User: The target is a nucleotidyltransferase family protein.

Target sequence: MPVFDLLKRITGIFKSLNIPYMLSGSMAMNFYSVTRATRDIDIVVHIQEKNIENFISNLNDFYFNKETIKKEIRKKGMFNIIDFKSGFKVDIIILKDTDYFLQAFKNKKISNELGYEIYVISLEDLILSKILWIQQLQSEKQKEDIKMLLNSDNIDIQYINKWINNLNLNTFGLI

Starting minibinder sequence: QSVEELIEELRELINELEERVTDKTLKEQVEGFFALLDQIEEDRDEMSEEQIKDYLRRMIAGVEEMLQ

The two are predicted to dock like this:
């Protein structure tokens, strides 16, 4: 599967450079028994400005805009890179220095389900990330994803509710 | 080989791949390659000719491999 080959290559780069990361977005749902056919790879990374040049020097297989990468890392935003081999893009989200995003990054899990170590957003934080996304743009697909994830076993609903209240999030009746 | 010749060669290869594709994953890759080519063309004034040619040649090689 080309998208899983891409996932291995990009997480391999982060690992080799000691850049902490976690897989998020719809691809991460596959680690929680919610099959989602997606070509979108979303990765949260903790990268510092001093490491930008080293990071860029390892992107030989990707199309990217160097000035955009520098700008977005400095402002803790997001950018994409595009894989020449597959045509698929990777969305790279820079870790924000707020209490919630730091907690979510701390909660990341190690998985070996793909035959190698990969860091993945926790179930609860995946749910919260989708709730955060629908604050900006409501999507029936995102709401369906939230419902499917909420049917998982052993959900820490108190943790989710804590952050919903702390961040004053509208759940649109989903929780 | 000029940038324009490389772009035309690449479009022809992506079109050939598109005509052969019946699989959803490969269809999404074709869409991704068209989008990437469009992005390179939009960014053309921000890059050197040598860098553009390098990107186009990499894409050509990738699409040719898929056509094997």
């Amino acid at each position: 599967m080309p998208v899983f080959d891409l996932l291995k290559r990009i997480t391999g780069i982060f690992k080799s450079l000691n850049i902490p990361y976690m897989l998020s977005g719809s691809m991460a749902m596959n680690f929680y028994s919610v099959t989602r056919a997606t070509r979108d790879i979303d990765i949260v990374v903790h990268i510092q400005e001093k490491n930008i040049e080293n990071f860029i020097s390892n992107l030989n297989d990707f199309y990217f805009n160097k000035e955009t990468i520098k700008k977005e890392i400095r402002k803790k935003g997001m950018f994409n890179i595009i894989d020449f081999k597959s045509g698929f893009k990777v969305d790279i989200i820079i870790l924000k220095d707020t209490d919630y995003f730091l907690q979510a990054f701390k909660n990341k899990k190690i998985s070996n389900e793909l035959g190698y170590e990969i860091y993945v957003i926790s179930l609860e934080d995946l749910i919260l990330s989708k709730i955060l996304w629908i604050q900006q743009l409501q999507s029936e697909k995102q709401k369906e994803d939230i419902k499917m994830l909420l049917n998982s076993d052993n959900i820490d609903i108190q943790y989710i509710n804590k952050w919903i209240n702390n961040l004053n999030l509208n759940t649109f009746g989903l929780i | 080989q000029s940038v324009e010749e490389l772009i035309e060669e690449l479009r022809e290869l992506i079109n050939e791949l598109e005509e052969r594709v019946t699989d959803k994953t490969l269809k999404e890759q074709v869409e991704g390659f068209f989008a990437l080519l469009d992005q390179i063309e939009e960014d053309r004034d921000e890059m050197s000719e040598e860098q553009i040619k390098d990107y186009l040649r990499r894409m050509i090689a990738g699409v040719e491999e898929m056509l094997q």

Advisor: All structures and changes in binding described here are predicted, not measured.

User: Round 1 is R58D. Binder Arg58, on helix 3, hydrogen-bonds to the backbone of target Asn60 and rests against target Phe84. Briefly, how does the edit change predicted binding?

Advisor: It is predicted to erode binding severely, so the starting design remains the baseline. The variant cannot be placed reliably on the target, leaving its contacts unknown. A short, negative side chain may be a poor match near target Phe84 and Asp61.

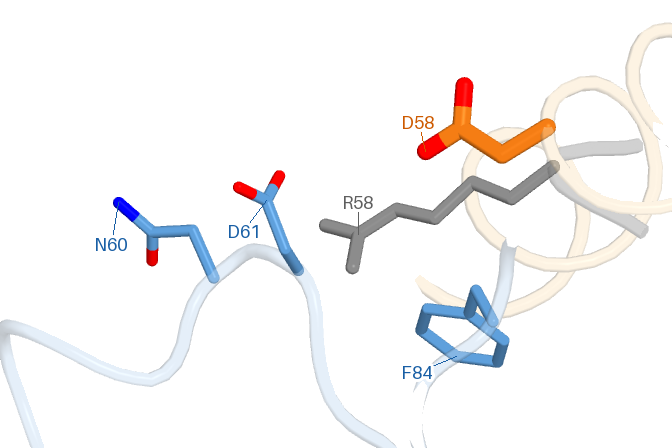
R58D, with the old side chain gray, the new one orange, and target Asn60, Asp61 and Phe84 blue. Here and below, any dashes link polar atoms that lie close in one sampled model; the discussion ignores those that don't recur across predictions.

User: Round 2 is E28L, on helix 2, where binder Glu28 touches target Arg39 and Phe88. Is the variant predicted to bind less well than the baseline?

Advisor: No, comparable binding is expected, and Glu28 stays. Leucine keeps target Phe88 and trades Arg39 for Ala37 and Thr38. Binder Thr25 also reaches target Met1, while binder Gln29 touches target Ser86 and hydrogen-bonds to the Lys85 backbone. The gains may simply offset the loss.

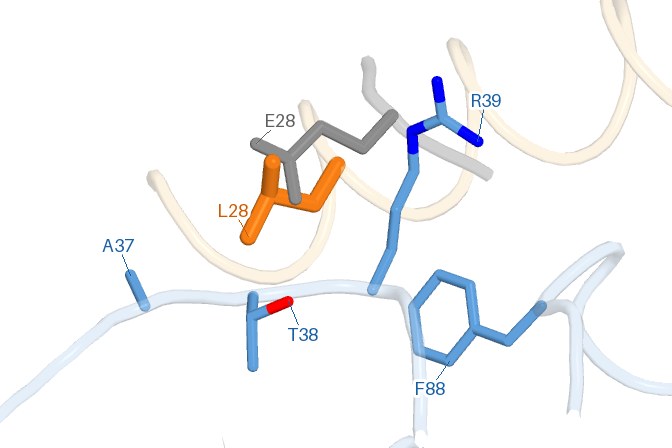
E28L with target Ala37, Thr38, Arg39 and Phe88.

User: Round 3 pairs I52T and Y55N on helix 3. Binder Ile52 has no persistent target contact, while Tyr55 lies against target Tyr63 and Phe84. Is the interaction likely to be reinforced?

Advisor: Yes, a large gain is predicted, and both edits enter the baseline. Thr52 makes no lasting contact either, and Asn55 touches the same two rings. A smaller residue may fit them more comfortably, but neither edit can be credited alone.

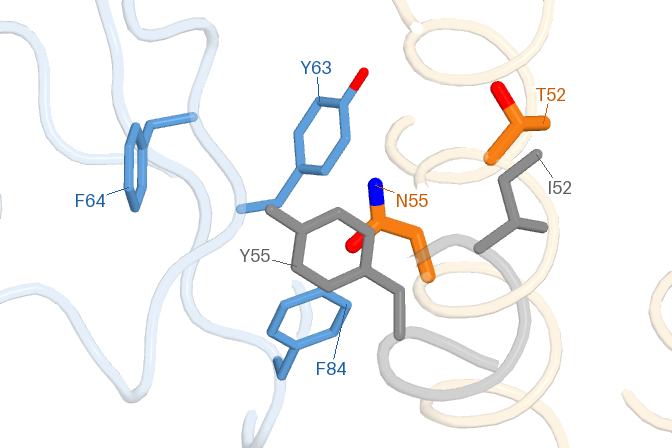
Y55N and I52T with target Tyr63, Phe64 and Phe84.

User: Round 4 is M47Q, in a binder loop where methionine leans on target Tyr63. What is the expected outcome?

Advisor: Binding is expected to be unchanged, so Met47 stays. Glutamine hydrogen-bonds to Tyr63, perhaps replacing a nonpolar contact with a polar one of similar worth.

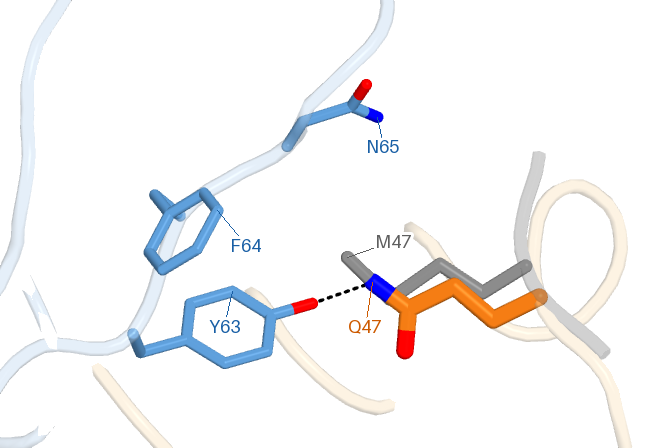
M47Q with target Tyr63, Phe64 and Asn65.

User: Round 5 is R58M. Binder Arg58 still bonds to the target's Asn60 backbone and touches its Phe84. How does modelled binding change?

Advisor: Predicted binding stays as is, and so does the baseline. Methionine loses the hydrogen bond but keeps Phe84, suggesting that a long, flexible chain supplies much of what this position needs.

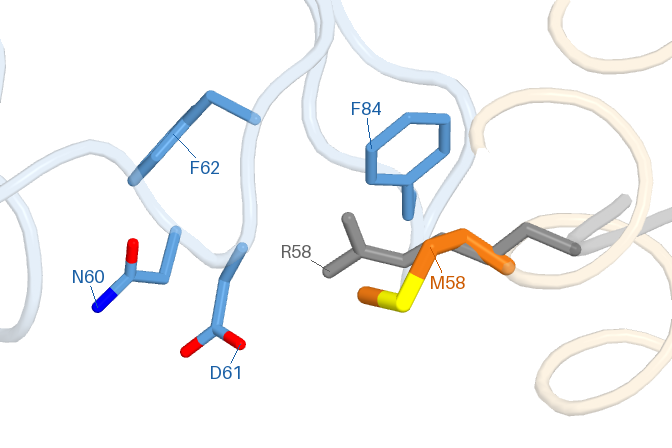
R58M with target Asn60, Asp61, Phe62 and Phe84.

User: Round 6 combines Q29W and E46H on helix 2. Binder Gln29 touches target Pro2, Ser86 and Phe88, and binder Glu46 hydrogen-bonds to target Asn65. Is this variant expected to bind less well than the baseline?

Advisor: Yes, it is predicted to bind far less well, and neither edit is kept. Trp29 has the same neighbors, while His46 loses hold of Asn65. Tryptophan's bulk, the missing bond or both could be responsible.

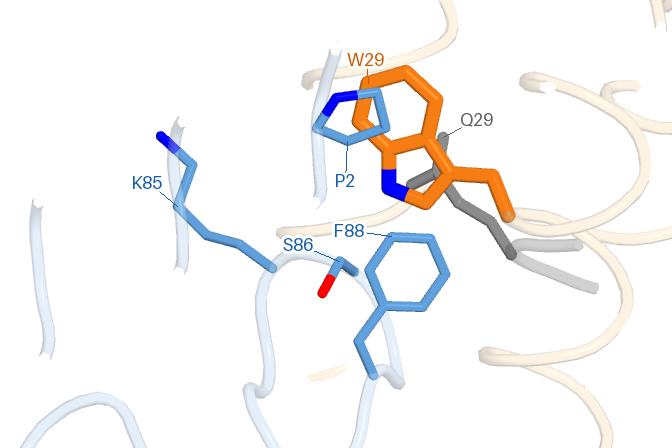
Q29W with target Pro2, Lys85, Ser86 and Phe88.

User: Round 7 is R58Y, replacing the binder arginine that meets target Asn60 and Phe84. Is that likely to reinforce the interaction?

Advisor: No, it is predicted to undermine it badly, so Arg58 stays. Tyrosine keeps Phe84 and hydrogen-bonds to target Asp61 instead of Asn60. Those contacts alone don't explain the drop, though a rigid ring may fit poorly where flexible chains can adapt.

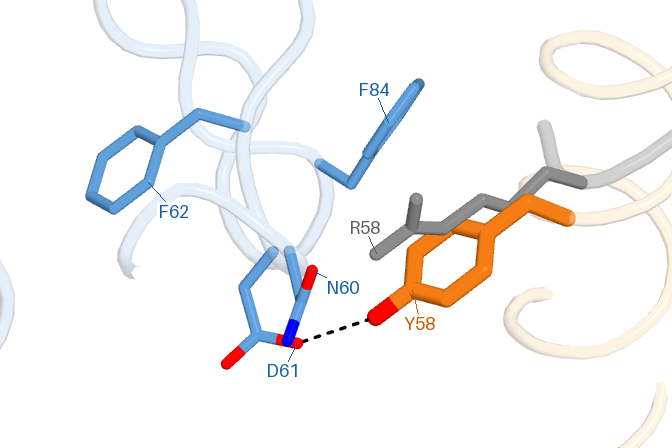
R58Y with target Asn60, Asp61, Phe62 and Phe84.

User: Round 8 is E28D. In the current baseline, binder Glu28 touches only target Phe88. What outcome is expected?

Advisor: Improved binding is expected, and Asp28 joins the baseline. It keeps Phe88, touches target Arg39 and hydrogen-bonds to that arginine through its own backbone. The shorter acid may let the helix settle closer to this positively charged loop residue.

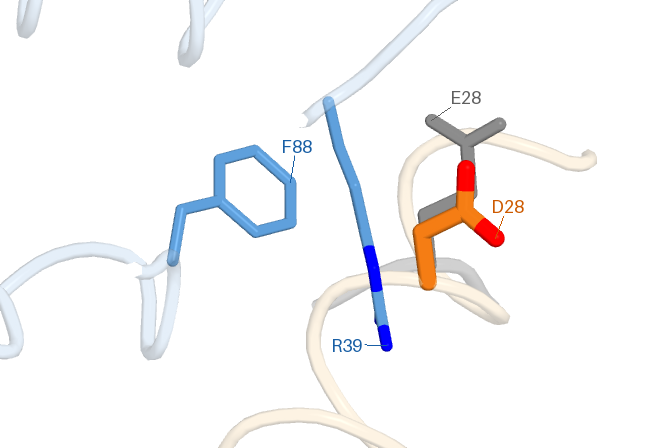
E28D with target Arg39 and Phe88.

User: Round 9 is R58K, again at the binder arginine contacting the target's Asn60 backbone and Phe84. What happens to predicted binding?

Advisor: It gets a predicted boost, and Lys58 is carried forward. Lysine keeps both interactions, while binder Gln39 loses touch with target Tyr63. The contacts offer no clear explanation, but a slimmer flexible chain that retains the positive charge may fit more easily.

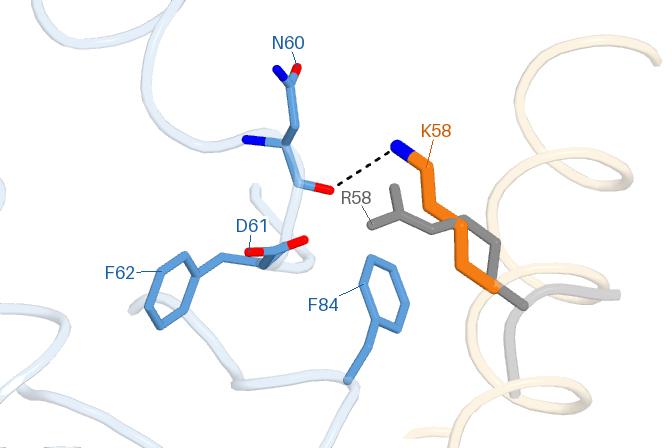
R58K with target Asn60, Asp61, Phe62 and Phe84.

User: Round 10 is M59A, on helix 3, where binder Met59 sits against target Phe84. Would this variant be expected to bind less well?

Advisor: No, it is predicted to bind better, and Ala59 enters the baseline. Alanine still touches Phe84. Binder Gln39 regains target Tyr63, while binder Phe33 loses target Lys85 and binder Lys58 loses its bond to target Asn60. Removing bulk may let Phe84 nestle better against the helix.

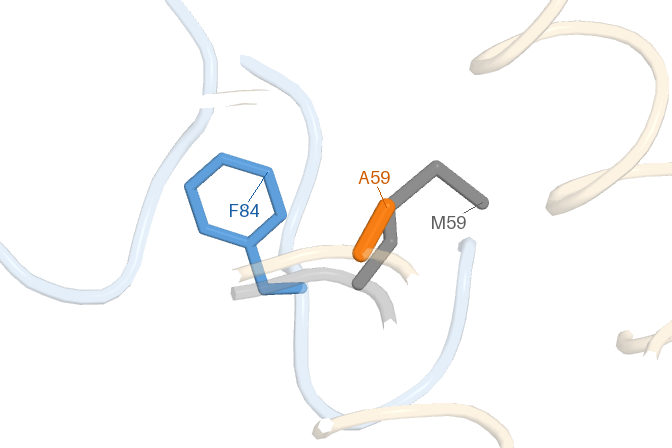
M59A with target Phe84.

User: Round 11 brings F33L and E46G, both on helix 2. Binder Phe33 covers target Phe84, Ser86 and Gly87, and binder Glu46 hydrogen-bonds to target Asn65. Is reinforcement likely?

Advisor: No, the interaction is predicted to be undermined, and both edits are dropped. Leu33 reaches only Gly87, and Gly46 makes no stable contact. Either loss could matter, as could glycine's tendency to loosen a helix.

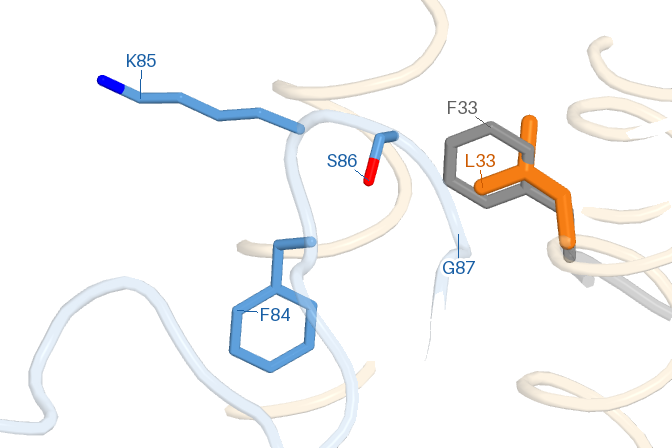
F33L with target Phe84, Lys85, Ser86 and Gly87.

User: Round 12 is E31D, on helix 2, where binder Glu31 forms a salt bridge with target Arg39. What is the expected result?

Advisor: Probably unchanged binding, according to the prediction, so Glu31 stays. The shorter aspartate only grazes Arg39, which suggests the bridge contributes little.

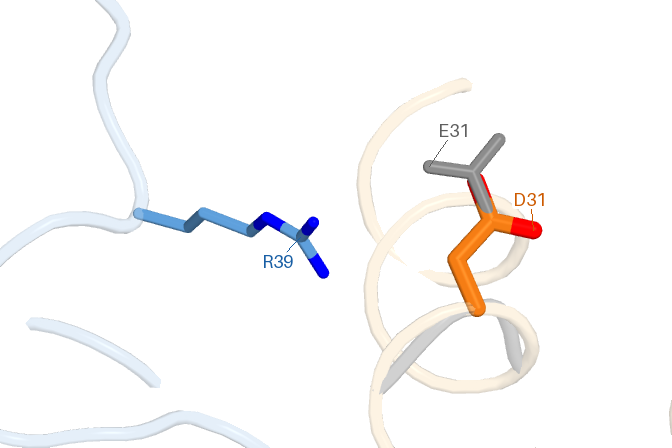
E31D with target Arg39.

User: Round 13 combines E31I and A59S. Binder Glu31 pairs with target Arg39, and binder Ala59 touches target Phe84. How do these edits change predicted binding?

Advisor: Together they leave modelled binding about as is, and neither is adopted. Ile31 has no regular partner, Ser59 just brushes Phe84, and binder Asp43 gains a hydrogen bond to target Asn65. The losses may be minor, or the new bond may compensate.

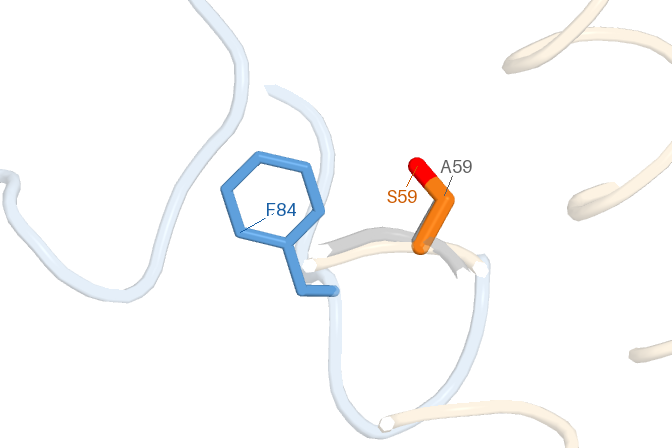
A59S with target Phe84.

User: Round 14 is D43E, on helix 2, where binder Asp43 hydrogen-bonds to target Tyr63. Is the variant predicted to bind less well?

Advisor: No, similar binding is expected, and Asp43 remains. Glutamate keeps that bond and also touches and hydrogen-bonds to target Asn65. The cost of ordering a longer side chain may cancel the benefit.

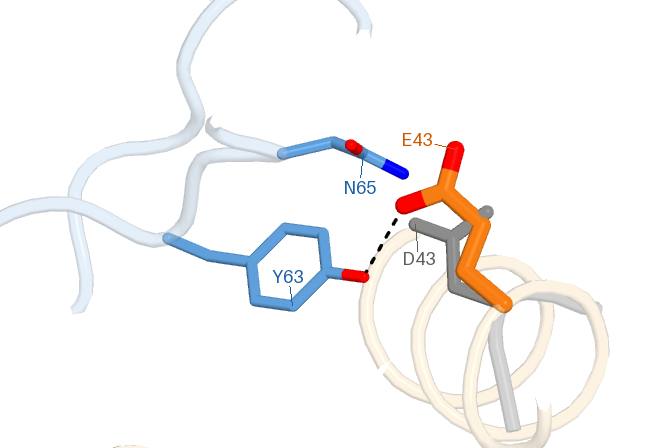
D43E with target Tyr63 and Asn65.

User: Round 15 is N55S. Binder Asn55 rests against target Tyr63 and Phe84. Is the edit likely to reinforce the interaction?

Advisor: No, it is predicted to leave it much the same, so Asn55 stays. Serine touches only Tyr63, which binder Met47 no longer contacts. Position 55 apparently need not reach both rings.

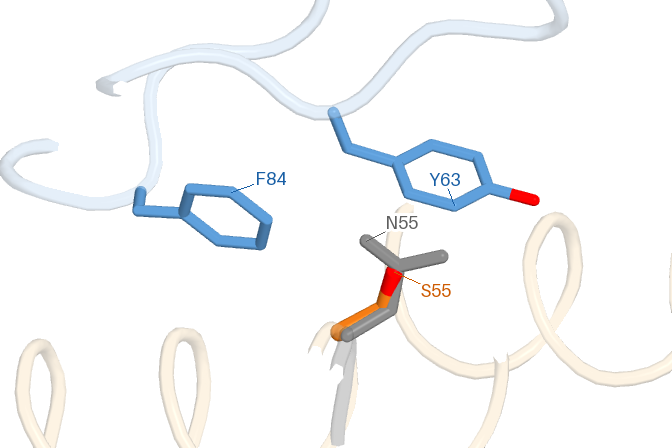
N55S with target Tyr63 and Phe84.

User: Round 16 is E64Q, on helix 3, where binder Glu64 has no consistent target contact. What outcome is expected?

Advisor: Essentially unchanged binding is expected, and the baseline stands. Glutamine also stays clear of the target, so removing this charge probably matters little.

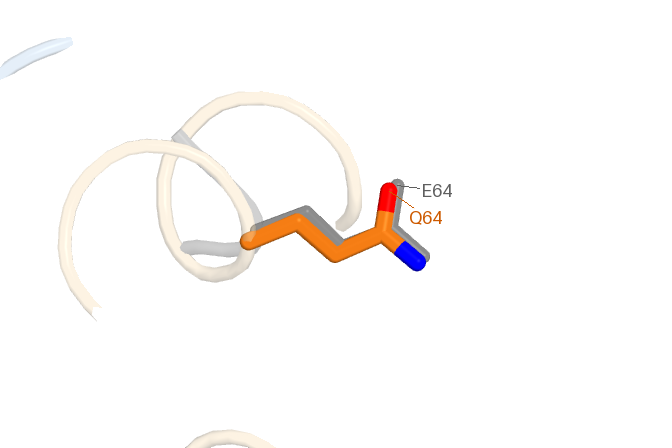
E64Q, with no target residue near enough to be drawn.

User: Which design comes out best overall?

Advisor: The one carrying E28D, I52T, Y55N, R58K and M59A. It is predicted to bind far better than the starting design, with a confidently modelled interface.

Final sequence: QSVEELIEELRELINELEERVTDKTLKDQVEGFFALLDQIEEDRDEMSEEQTKDNLRKAIAGVEEMLQ

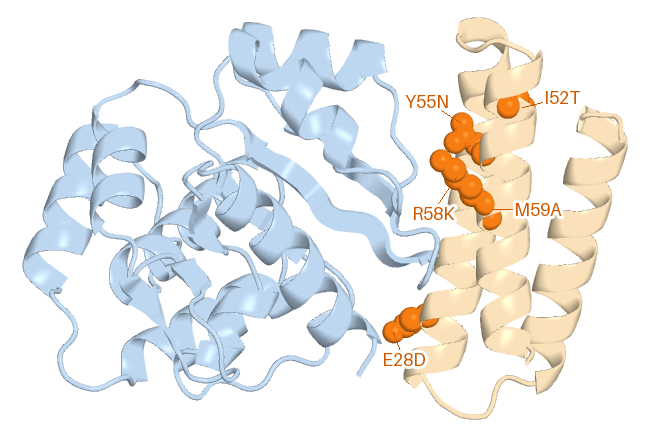
The final complex, with the target pale blue, the binder pale orange and side chains that differ from the start as orange spheres.

User: What does this target want from a binder?

Advisor: The predictions favor a close fit around target Tyr63 and Phe84 without excess bulk. Binder Leu36 touches both rings and target Ile82, while binder Gln39, Ile40, Asp43 and Met47 surround Tyr63. Positions 36, 39 and 40 are never varied, so their preferences are unknown.

On binder helix 3, the predictions favor alanine at 59 and a long, flexible chain at 58, with lysine the best tried. A small polar residue suits 55, though its gain appears only together with Thr52. On helix 2, they favor aspartate at 28, facing target Arg39 and Phe88.

They argue against aspartate or tyrosine at 58. Keeping binder Gln29, Phe33 and Glu46 is prudent, although that evidence comes from paired edits. The salt bridge at 31 looks dispensable, and extra hydrogen bonds from 43 or 47 bring no predicted gain, so side-chain size and shape appear to matter more here than added polar contacts.